Antibody variants against ribosomal protein bL21

The target was large ribosomal subunit protein bL21: MKKAVIVSGGHQFIVSEKETLKVDLVGDKKTLKFEPLMIIDGDNVKVGTPVVKDAVVEAKVIEESVKDDKVTSIRYKAKKRVNKKRGHRQQHSVIQITKIG

The starting binder was an antibody Fv: VH: QVQLVQSGAEVKKPGASVKVSCKASGYTLTDHNLHWVRQAPGQGLEWMGRINPYDGDAKYAPRLQDRVTMTRDTSTSTVYMELSSLRSEDTAVYYCARLLKELPQYWGQGTTVTVSS VL: DVVMTQSPLSLPVTLGQPASISCKSSQSLEWSKGYVFLNWFQQRPGQSPRRLIYEMTNRDSGVPDRFSGSGSGTDFTLKISRVEAEDVGVYYCMQGLYSPDTFGQGTRLEIK

Structure prediction before any mutation:
């Protein structure tokens, strides 16, 4: 299964085609393109310098803005309450990888 | 259980403004964008814009951008669409809708706005 | 804006017979191979619109399997394999790839 390493909002993600992920808000966009840092195709690995020039990762934006599930967030905050008092919940975009290559 | 309940019908004169409300229940207003779509009598649907109720960020259809404003009041779980400088062609049913791309959509009941001299 | 053109605008159909509605976009709606941003909506008399199909072929929850979508990047078809009385209404295609989202002018389906 082909995978790629992409950057969104200053964070790196290892992704596969059809994978859905939460990323920092991408704004008023329907689709995205990423220049991957790495392509992993079985045993064949292409590493970018810094990006893999001949590759693109395409995605669609499923939801421009959502918040974390409130039940999940409460449980997470309760277990790490002391460490999380300085932060707050953030909105994310939900994207799906439509193509790697 | 998700409901979008809109304000009642309005009759306006050309040049006036109208402000339509949409109250959300069954979910937290700030969790999803809300869209406005209108339908003139006997005509098709026209997307007007959307608002992110979390931060109030709004995007509008280019043909309406000069006249439409979308706002929200999170304390009442309500979004608003205001259309100014009304013309007779703005006579329509105005819908608010929670339009997710791959999950179920929810539509308000519609608000009839009539603009007549 | 992307122009969506439907035909026919009026479609009288006999109960139990198939119906077919065509939609054409002024630009390709394909993103990546196999992702087509074309939706179909139904509006029954006196009701709000209801999405039937998203991404050209995927039926929304609760939509009967007699509804199906097909097409290419610019030419799309909604088919109803056997028309029932509850299918009366206006059908709209909509593109969701380019901003702003735009709808076709509608096809009124009637029982003759």
């Amino acid at each position: 299964m082909k995978k790629a390493v992409i950057v969104s909002g200053g964070h790196q993600f290892i992704v596969s085609e059809k994978e859905t992920l939460k990323v920092d808000l991408v704004g008023d966009k329907k689709t995205l393109k990423f220049e991957p840092l790495m392509i992993i195709d079985g045993d064949n690995v292409k590493v970018g310098t810094p990006v893999v020039k001949d590759a693109v990762v395409e995605a669609k934006v499923i939801e421009e803005s959502v918040k974390d599930d409130k039940v999940t967030s409460i449980r997470y905050k309760a277990k790490k309450r002391v460490n999380k008092k300085r932060g707050h919940r953030q909105q994310h975009s939900v994207i799906q990888i439509t193509k790697i290559g | 259980q998700v409901q979008l309940v809109q304000s009642g019908a309005e009759v306006k004169k050309p040049g006036a403004s109208v402000k339509v409300s949409c109250k959300a229940s069954g979910y937290t207003l700030t969790d999803h964008n809300l869209h406005w779509v209108r339908q003139a009598p006997g005509q098709g649907l026209e997307w007007m814009g959307r608002i992110n109720p979390y931060d109030g960020d709004a995007k509008y259809a280019p043909r309406l951008q000069d006249r439409v404003t979308m706002t929200r009041d999170t304390s009442t779980s309500t979004v608003y669409m205001e259309l100014s400088s009304l013309r007779s062609e703005d006579t329509a049913v105005y819908y608010c809708a929670r339009l997710l791309k791959e999950l179920p959509q929810y539509w308000g009941q519609g608000t009839t706005v009539t603009v007549s001299s | 804006d992307v122009v969506m053109t439907q035909s026919p605008l009026s479609l009288p159909v006999t109960l139990g017979q198939p119906a077919s509605i065509s939609c054409k976009s002024s630009q390709s709606l394909e993103w990546s191979k196999g992702y087509v941003f074309l939706n179909w909506f139904q509006q029954r008399p006196g009701q709000s619109p209801r999405r039937l199909i998203y991404e050209m072929t995927n039926r929304d929850s609760g939509v009967p399997d007699r509804f199906s979508g097909s097409g290419s990047g610019t030419d799309f078809t909604l088919k109803i394999s056997r028309v029932e009385a509850e299918d009366v209404g206006v059908y709209y295609c909509m593109q969701g790839l380019y901003s702003p989202d735009t709808f076709g002018q509608g096809t009124r389906l009637e029982i003759k």

The site spanned several target strands and nearby loops. In the starting model, the heavy chain met the stretch from target Val61 to Ser65, including the acidic Glu63 and Glu64, and reached Asp28 and Gln91. Light-chain Trp31 lay against target Thr31, Lys33, Glu58, Ala59 and Thr98, while acidic antibody side chains paired with target Lys30 and Lys60. Residues are numbered sequentially along each chain.

All structures and outcomes here came from computed predictions of the interface, and no affinity was measured. Each trial made one mutation in the current lead, meaning the best design up to that point, and was judged against it.

1. Heavy-chain Thr30→Lys, in CDR-H1, left predicted binding about the same. The threonine had only grazed target Lys67 and Gln91, and the lysine only grazed Gln91. Backbone hydrogen bonds formed from heavy-chain Lys101 and Glu102 to target Glu63, while heavy-chain Asn52 lost its bond to target Gln91. The starting design remained the current lead.

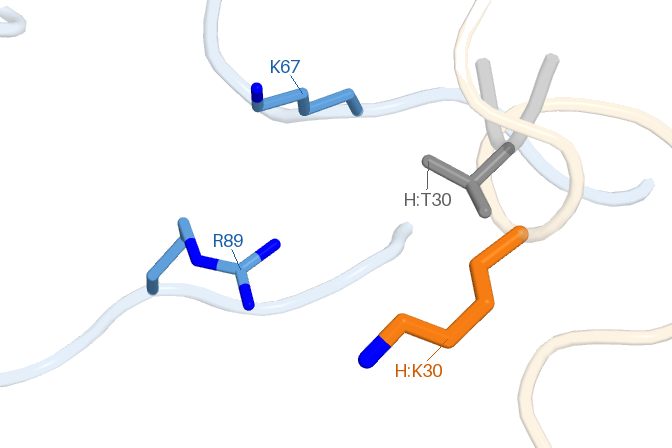
Heavy-chain Thr30→Lys, with the old side chain in gray, the new one in orange, and target Lys67 and Arg89 in blue. The close-ups each come from a single predicted structure, whose polar contacts are dashed; some don't hold up in repeat predictions, and the text doesn't count them.

2. Heavy-chain Leu100→Tyr, in CDR-H3, made no appreciable difference to predicted binding. Both side chains rested against target Glu63, so the aromatic ring seemed to add little. Elsewhere, the shifts included new packing between heavy-chain Leu103 and target Glu63 and a lost hydrogen bond between heavy-chain Asn52 and target Ser65. Leucine stayed.

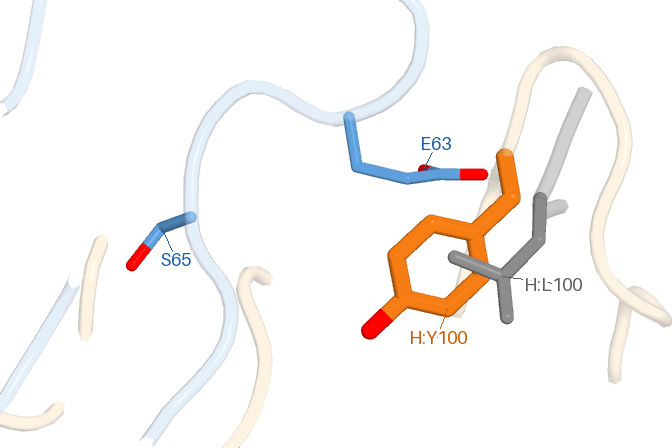
Heavy-chain Leu100→Tyr beside target Glu63 and Ser65.

3. With light-chain Ser99→Arg, in CDR-L3, the antibody was predicted to bind more tightly. Serine had scarcely reached target Lys30, whereas arginine lay against it and formed a salt bridge with target Asp28. Heavy-chain Arg50 also gained a bridge to that aspartate. The new charge pairs probably outweighed the repulsion between arginine and lysine, and this variant became the current lead.

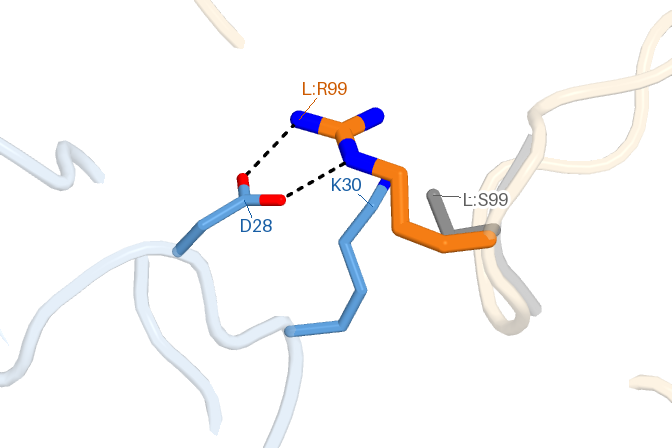
Light-chain Ser99→Arg with target Asp28 and Lys30.

4. Light-chain Gly96→Asp, also in CDR-L3, tightened predicted binding and was carried forward. The contacts did not explain the gain: both residues made a backbone hydrogen bond to target Lys30, and the heavy chain lost some packing against target Glu63, Val66 and Lys67. One plausible reading is that a negative charge suited the surroundings of target Lys30 even without a direct salt bridge.

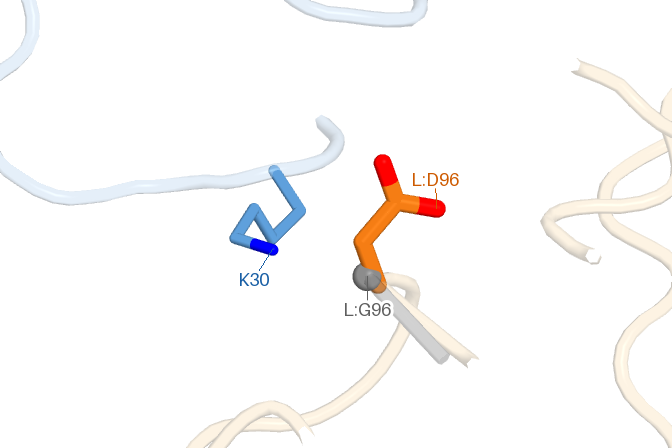
Light-chain Gly96→Asp next to target Lys30.

5. The light-chain Arg99→Asn variant was predicted to bind more weakly than the current lead. Asparagine removed the positive charge beside target Lys30 and hydrogen-bonded to that lysine and to the backbone of target Asp28. However, Asp28 lost its salt bridges to both this position and heavy-chain Arg50. Neutral hydrogen bonds were apparently a poor substitute, and arginine was retained.

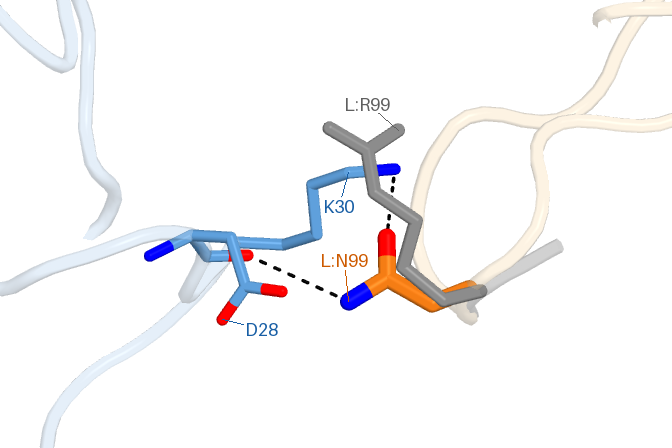
Light-chain Arg99→Asn alongside target Asp28 and Lys30.

6. Heavy-chain Asn33→Arg, in CDR-H1, weakened predicted binding. Asparagine had hydrogen-bonded to target Glu64, and arginine formed salt bridges with both Glu64 and Asp28. Meanwhile, heavy-chain Arg50 lost its own bridge to target Glu64. The new arginine may have competed with a neighbor that already served both acids, so the extra bridges came at a cost. The mutation was dropped.

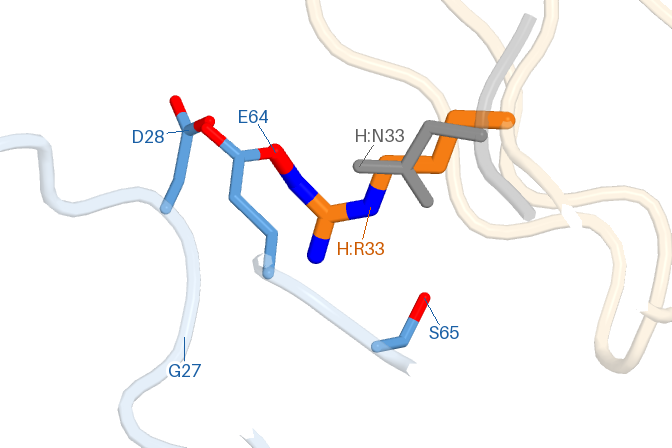
Heavy-chain Asn33→Arg among target Gly27, Asp28, Glu64 and Ser65.

7. After light-chain Asp101→Lys, in CDR-L3, the design was predicted to bind far more weakly. The aspartate had formed a salt bridge with target Lys30. No reliable model of the mutant complex emerged, so its contacts were unknown, but reversing the charge probably turned an attraction into a repulsion. The current lead kept its aspartate.

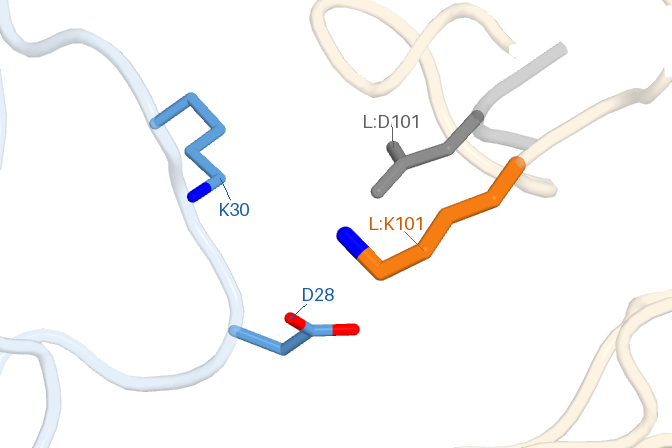
Light-chain Asp101→Lys shown with target Asp28 and Lys30.

8. Light-chain Glu55→Tyr, in CDR-L2, caused a large fall in predicted binding and was discarded. Glutamate had both packed against target Lys60 and paired with its charge. The tyrosine variant could not be placed on the target with confidence. Loss of the charge, the bulk of the ring, or both could have been responsible.

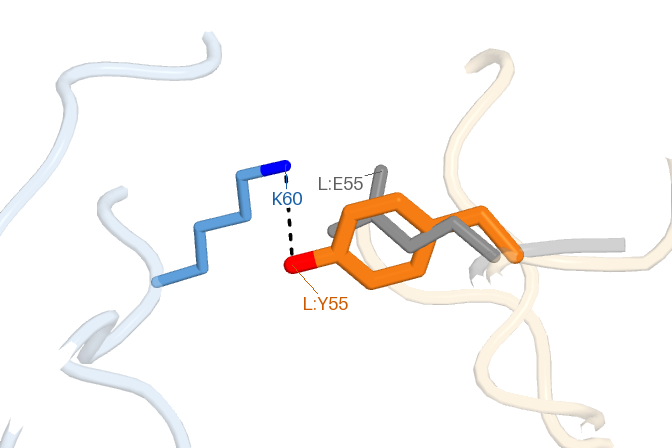
Light-chain Glu55→Tyr shown with target Lys60.

9. Light-chain Asp96→Gln gave a design predicted to bind much more weakly. The backbone hydrogen bond to target Lys30 survived, and the lost packing between light-chain Phe37 and target Thr31 seemed too small a change to explain the drop. Glutamine is neutral and longer than aspartate, so both charge and fit may have suffered. Aspartate stayed in place.

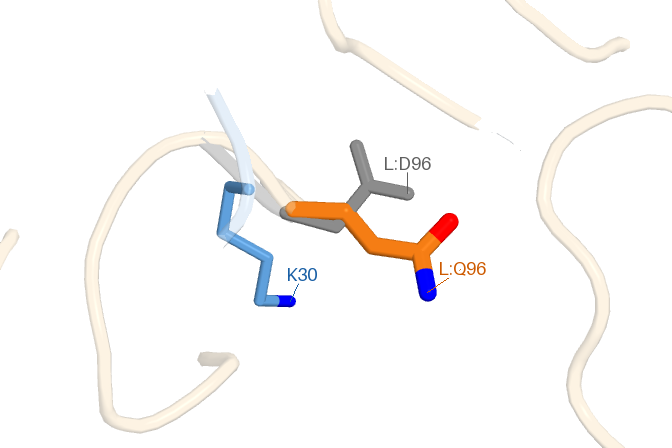
Light-chain Asp96→Gln near target Lys30.

10. Predicted binding weakened with heavy-chain Glu102→Phe, in CDR-H3. Glutamate had paired with target Lys60 and rested against Ile62, and phenylalanine kept only the Ile62 contact. Heavy-chain Leu100 regained its packing against target Glu63. The large ring may have fitted poorly, although this trial alone could not separate size from charge. The current lead was unchanged.

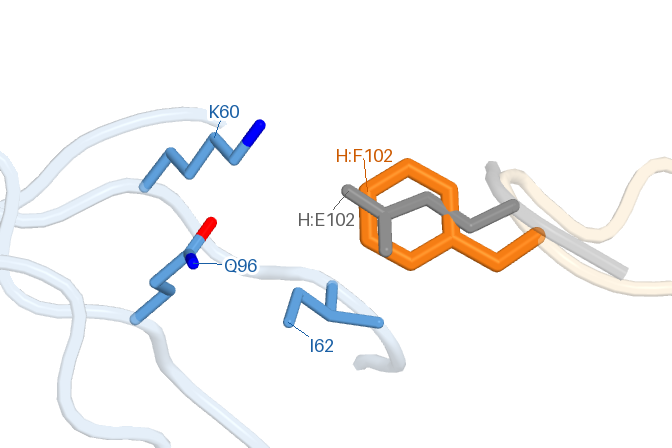
Heavy-chain Glu102→Phe with target Lys60, Ile62 and Gln96.

11. With light-chain Leu97→Trp, in CDR-L3, the antibody was predicted to bind far more weakly. Leucine had made only glancing contact with target Lys30 and Thr31, and the mutant yielded no trustworthy bound structure. A lightly engaged position does not necessarily have spare room, and tryptophan may have crowded the target or distorted the loop. Leucine was kept.

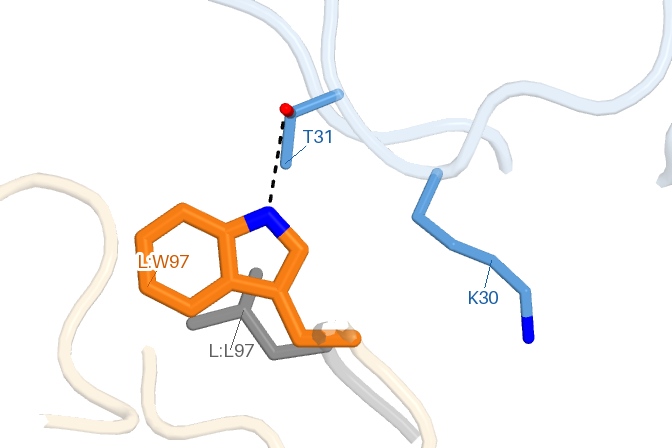
Light-chain Leu97→Trp shown with target Lys30 and Thr31.

12. Heavy-chain Asn52→Arg, in CDR-H2, produced a variant predicted to bind more tightly, which became the current lead. A hydrogen bond to target Ser65 gave way to packing against that serine and a salt bridge with target Glu64. Heavy-chain His32 gained a hydrogen bond to target Glu63, and heavy-chain Asp31 and Leu100 settled against target Lys67 and Glu63, respectively. Unlike in trial 6, heavy-chain Arg50 kept its bridge to target Glu64, which may explain why this arginine helped.

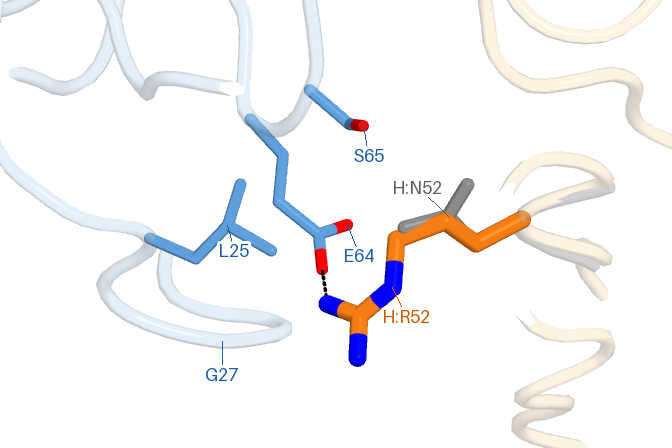
Heavy-chain Asn52→Arg among target Leu25, Gly27, Glu64 and Ser65.

13. Light-chain Asp96→Asn led to weaker predicted binding and was set aside. The backbone hydrogen bond to target Lys30 again persisted, while heavy-chain His32 lost its bond to target Glu63. Because asparagine is nearly the same shape as aspartate but uncharged, this result strengthened the inference that the negative charge itself mattered here.

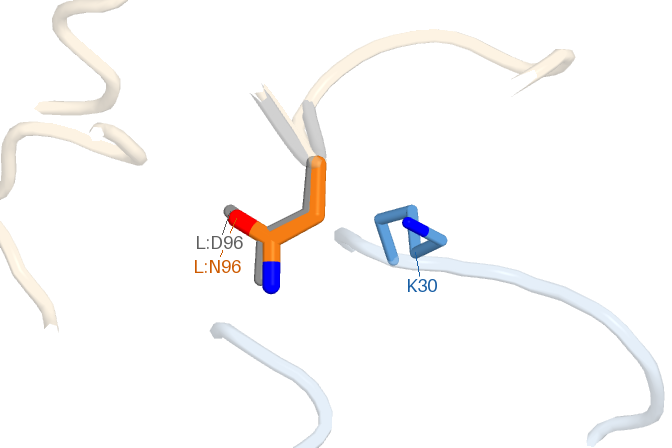
Light-chain Asp96→Asn beside target Lys30.

14. The heavy-chain Lys101→Val variant, altered in CDR-H3, was predicted to bind more weakly. Lysine had lain against target Ile62, whereas valine only brushed Val61 and Ile62. The long hydrocarbon stem of lysine can supply nonpolar packing, and the short, branched valine probably lacked the reach. Lysine remained.

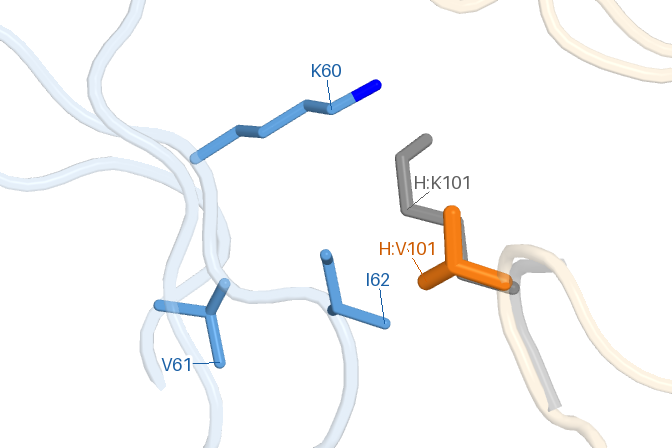
Heavy-chain Lys101→Val with target Lys60, Val61 and Ile62.

15. Heavy-chain Glu102→Val left predicted binding essentially level, and the current lead stood. Valine preserved the packing against target Ile62 but gave up the salt bridge with Lys60, and light-chain Glu55 no longer packed against that lysine. The bridge from this heavy-chain position therefore looked dispensable, suggesting that phenylalanine had suffered in trial 10 from its size or shape.

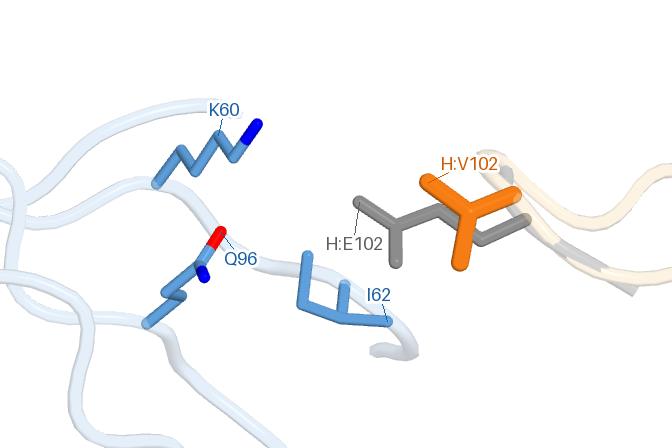
Heavy-chain Glu102→Val alongside target Lys60, Ile62 and Gln96.

The best design overall came from trial 12 and combined light-chain Ser99→Arg, light-chain Gly96→Asp and heavy-chain Asn52→Arg. It had a confidently modelled interface and was predicted to bind far more tightly than the start.

Its sequence was: VH: QVQLVQSGAEVKKPGASVKVSCKASGYTLTDHNLHWVRQAPGQGLEWMGRIRPYDGDAKYAPRLQDRVTMTRDTSTSTVYMELSSLRSEDTAVYYCARLLKELPQYWGQGTTVTVSS VL: DVVMTQSPLSLPVTLGQPASISCKSSQSLEWSKGYVFLNWFQQRPGQSPRRLIYEMTNRDSGVPDRFSGSGSGTDFTLKISRVEAEDVGVYYCMQDLYRPDTFGQGTRLEIK

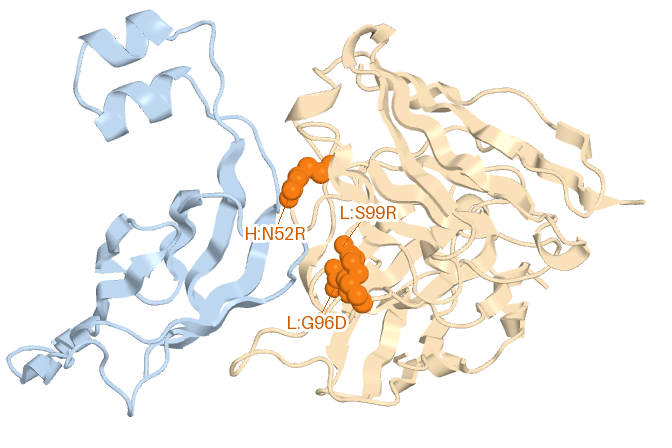
The whole final complex, with the target in pale blue, the antibody in pale orange, and side chains that differ from the start as orange spheres.

Against this target, the predictions favored complementary charges in particular places. Near target Lys30, they favored aspartate at light-chain positions 96 and 101, and at target Lys60 they favored keeping light-chain Glu55. The target acids Asp28 and Glu64 were best served by arginine at light-chain 99 and heavy-chain 52, respectively, with heavy-chain Arg50 bridging both and a neutral asparagine at heavy-chain 33.

Around target Ile62, the predictions preferred the reach of lysine at heavy-chain 101 and accepted either glutamate or valine at heavy-chain 102. Light-chain Trp31, Tyr35 and Phe37 and heavy-chain Tyr54 supplied aromatic packing in the final model, though no trial tested them. Heavy-chain positions 30 and 100 each tolerated the one substitution tried.

The predictions argued against neutralizing light-chain Asp96 or Arg99, reversing the charge of light-chain Asp101, or adding an arginine that competed with heavy-chain Arg50. They also disfavored the bulky aromatic rings tried at light-chain 55, light-chain 97 and heavy-chain 102.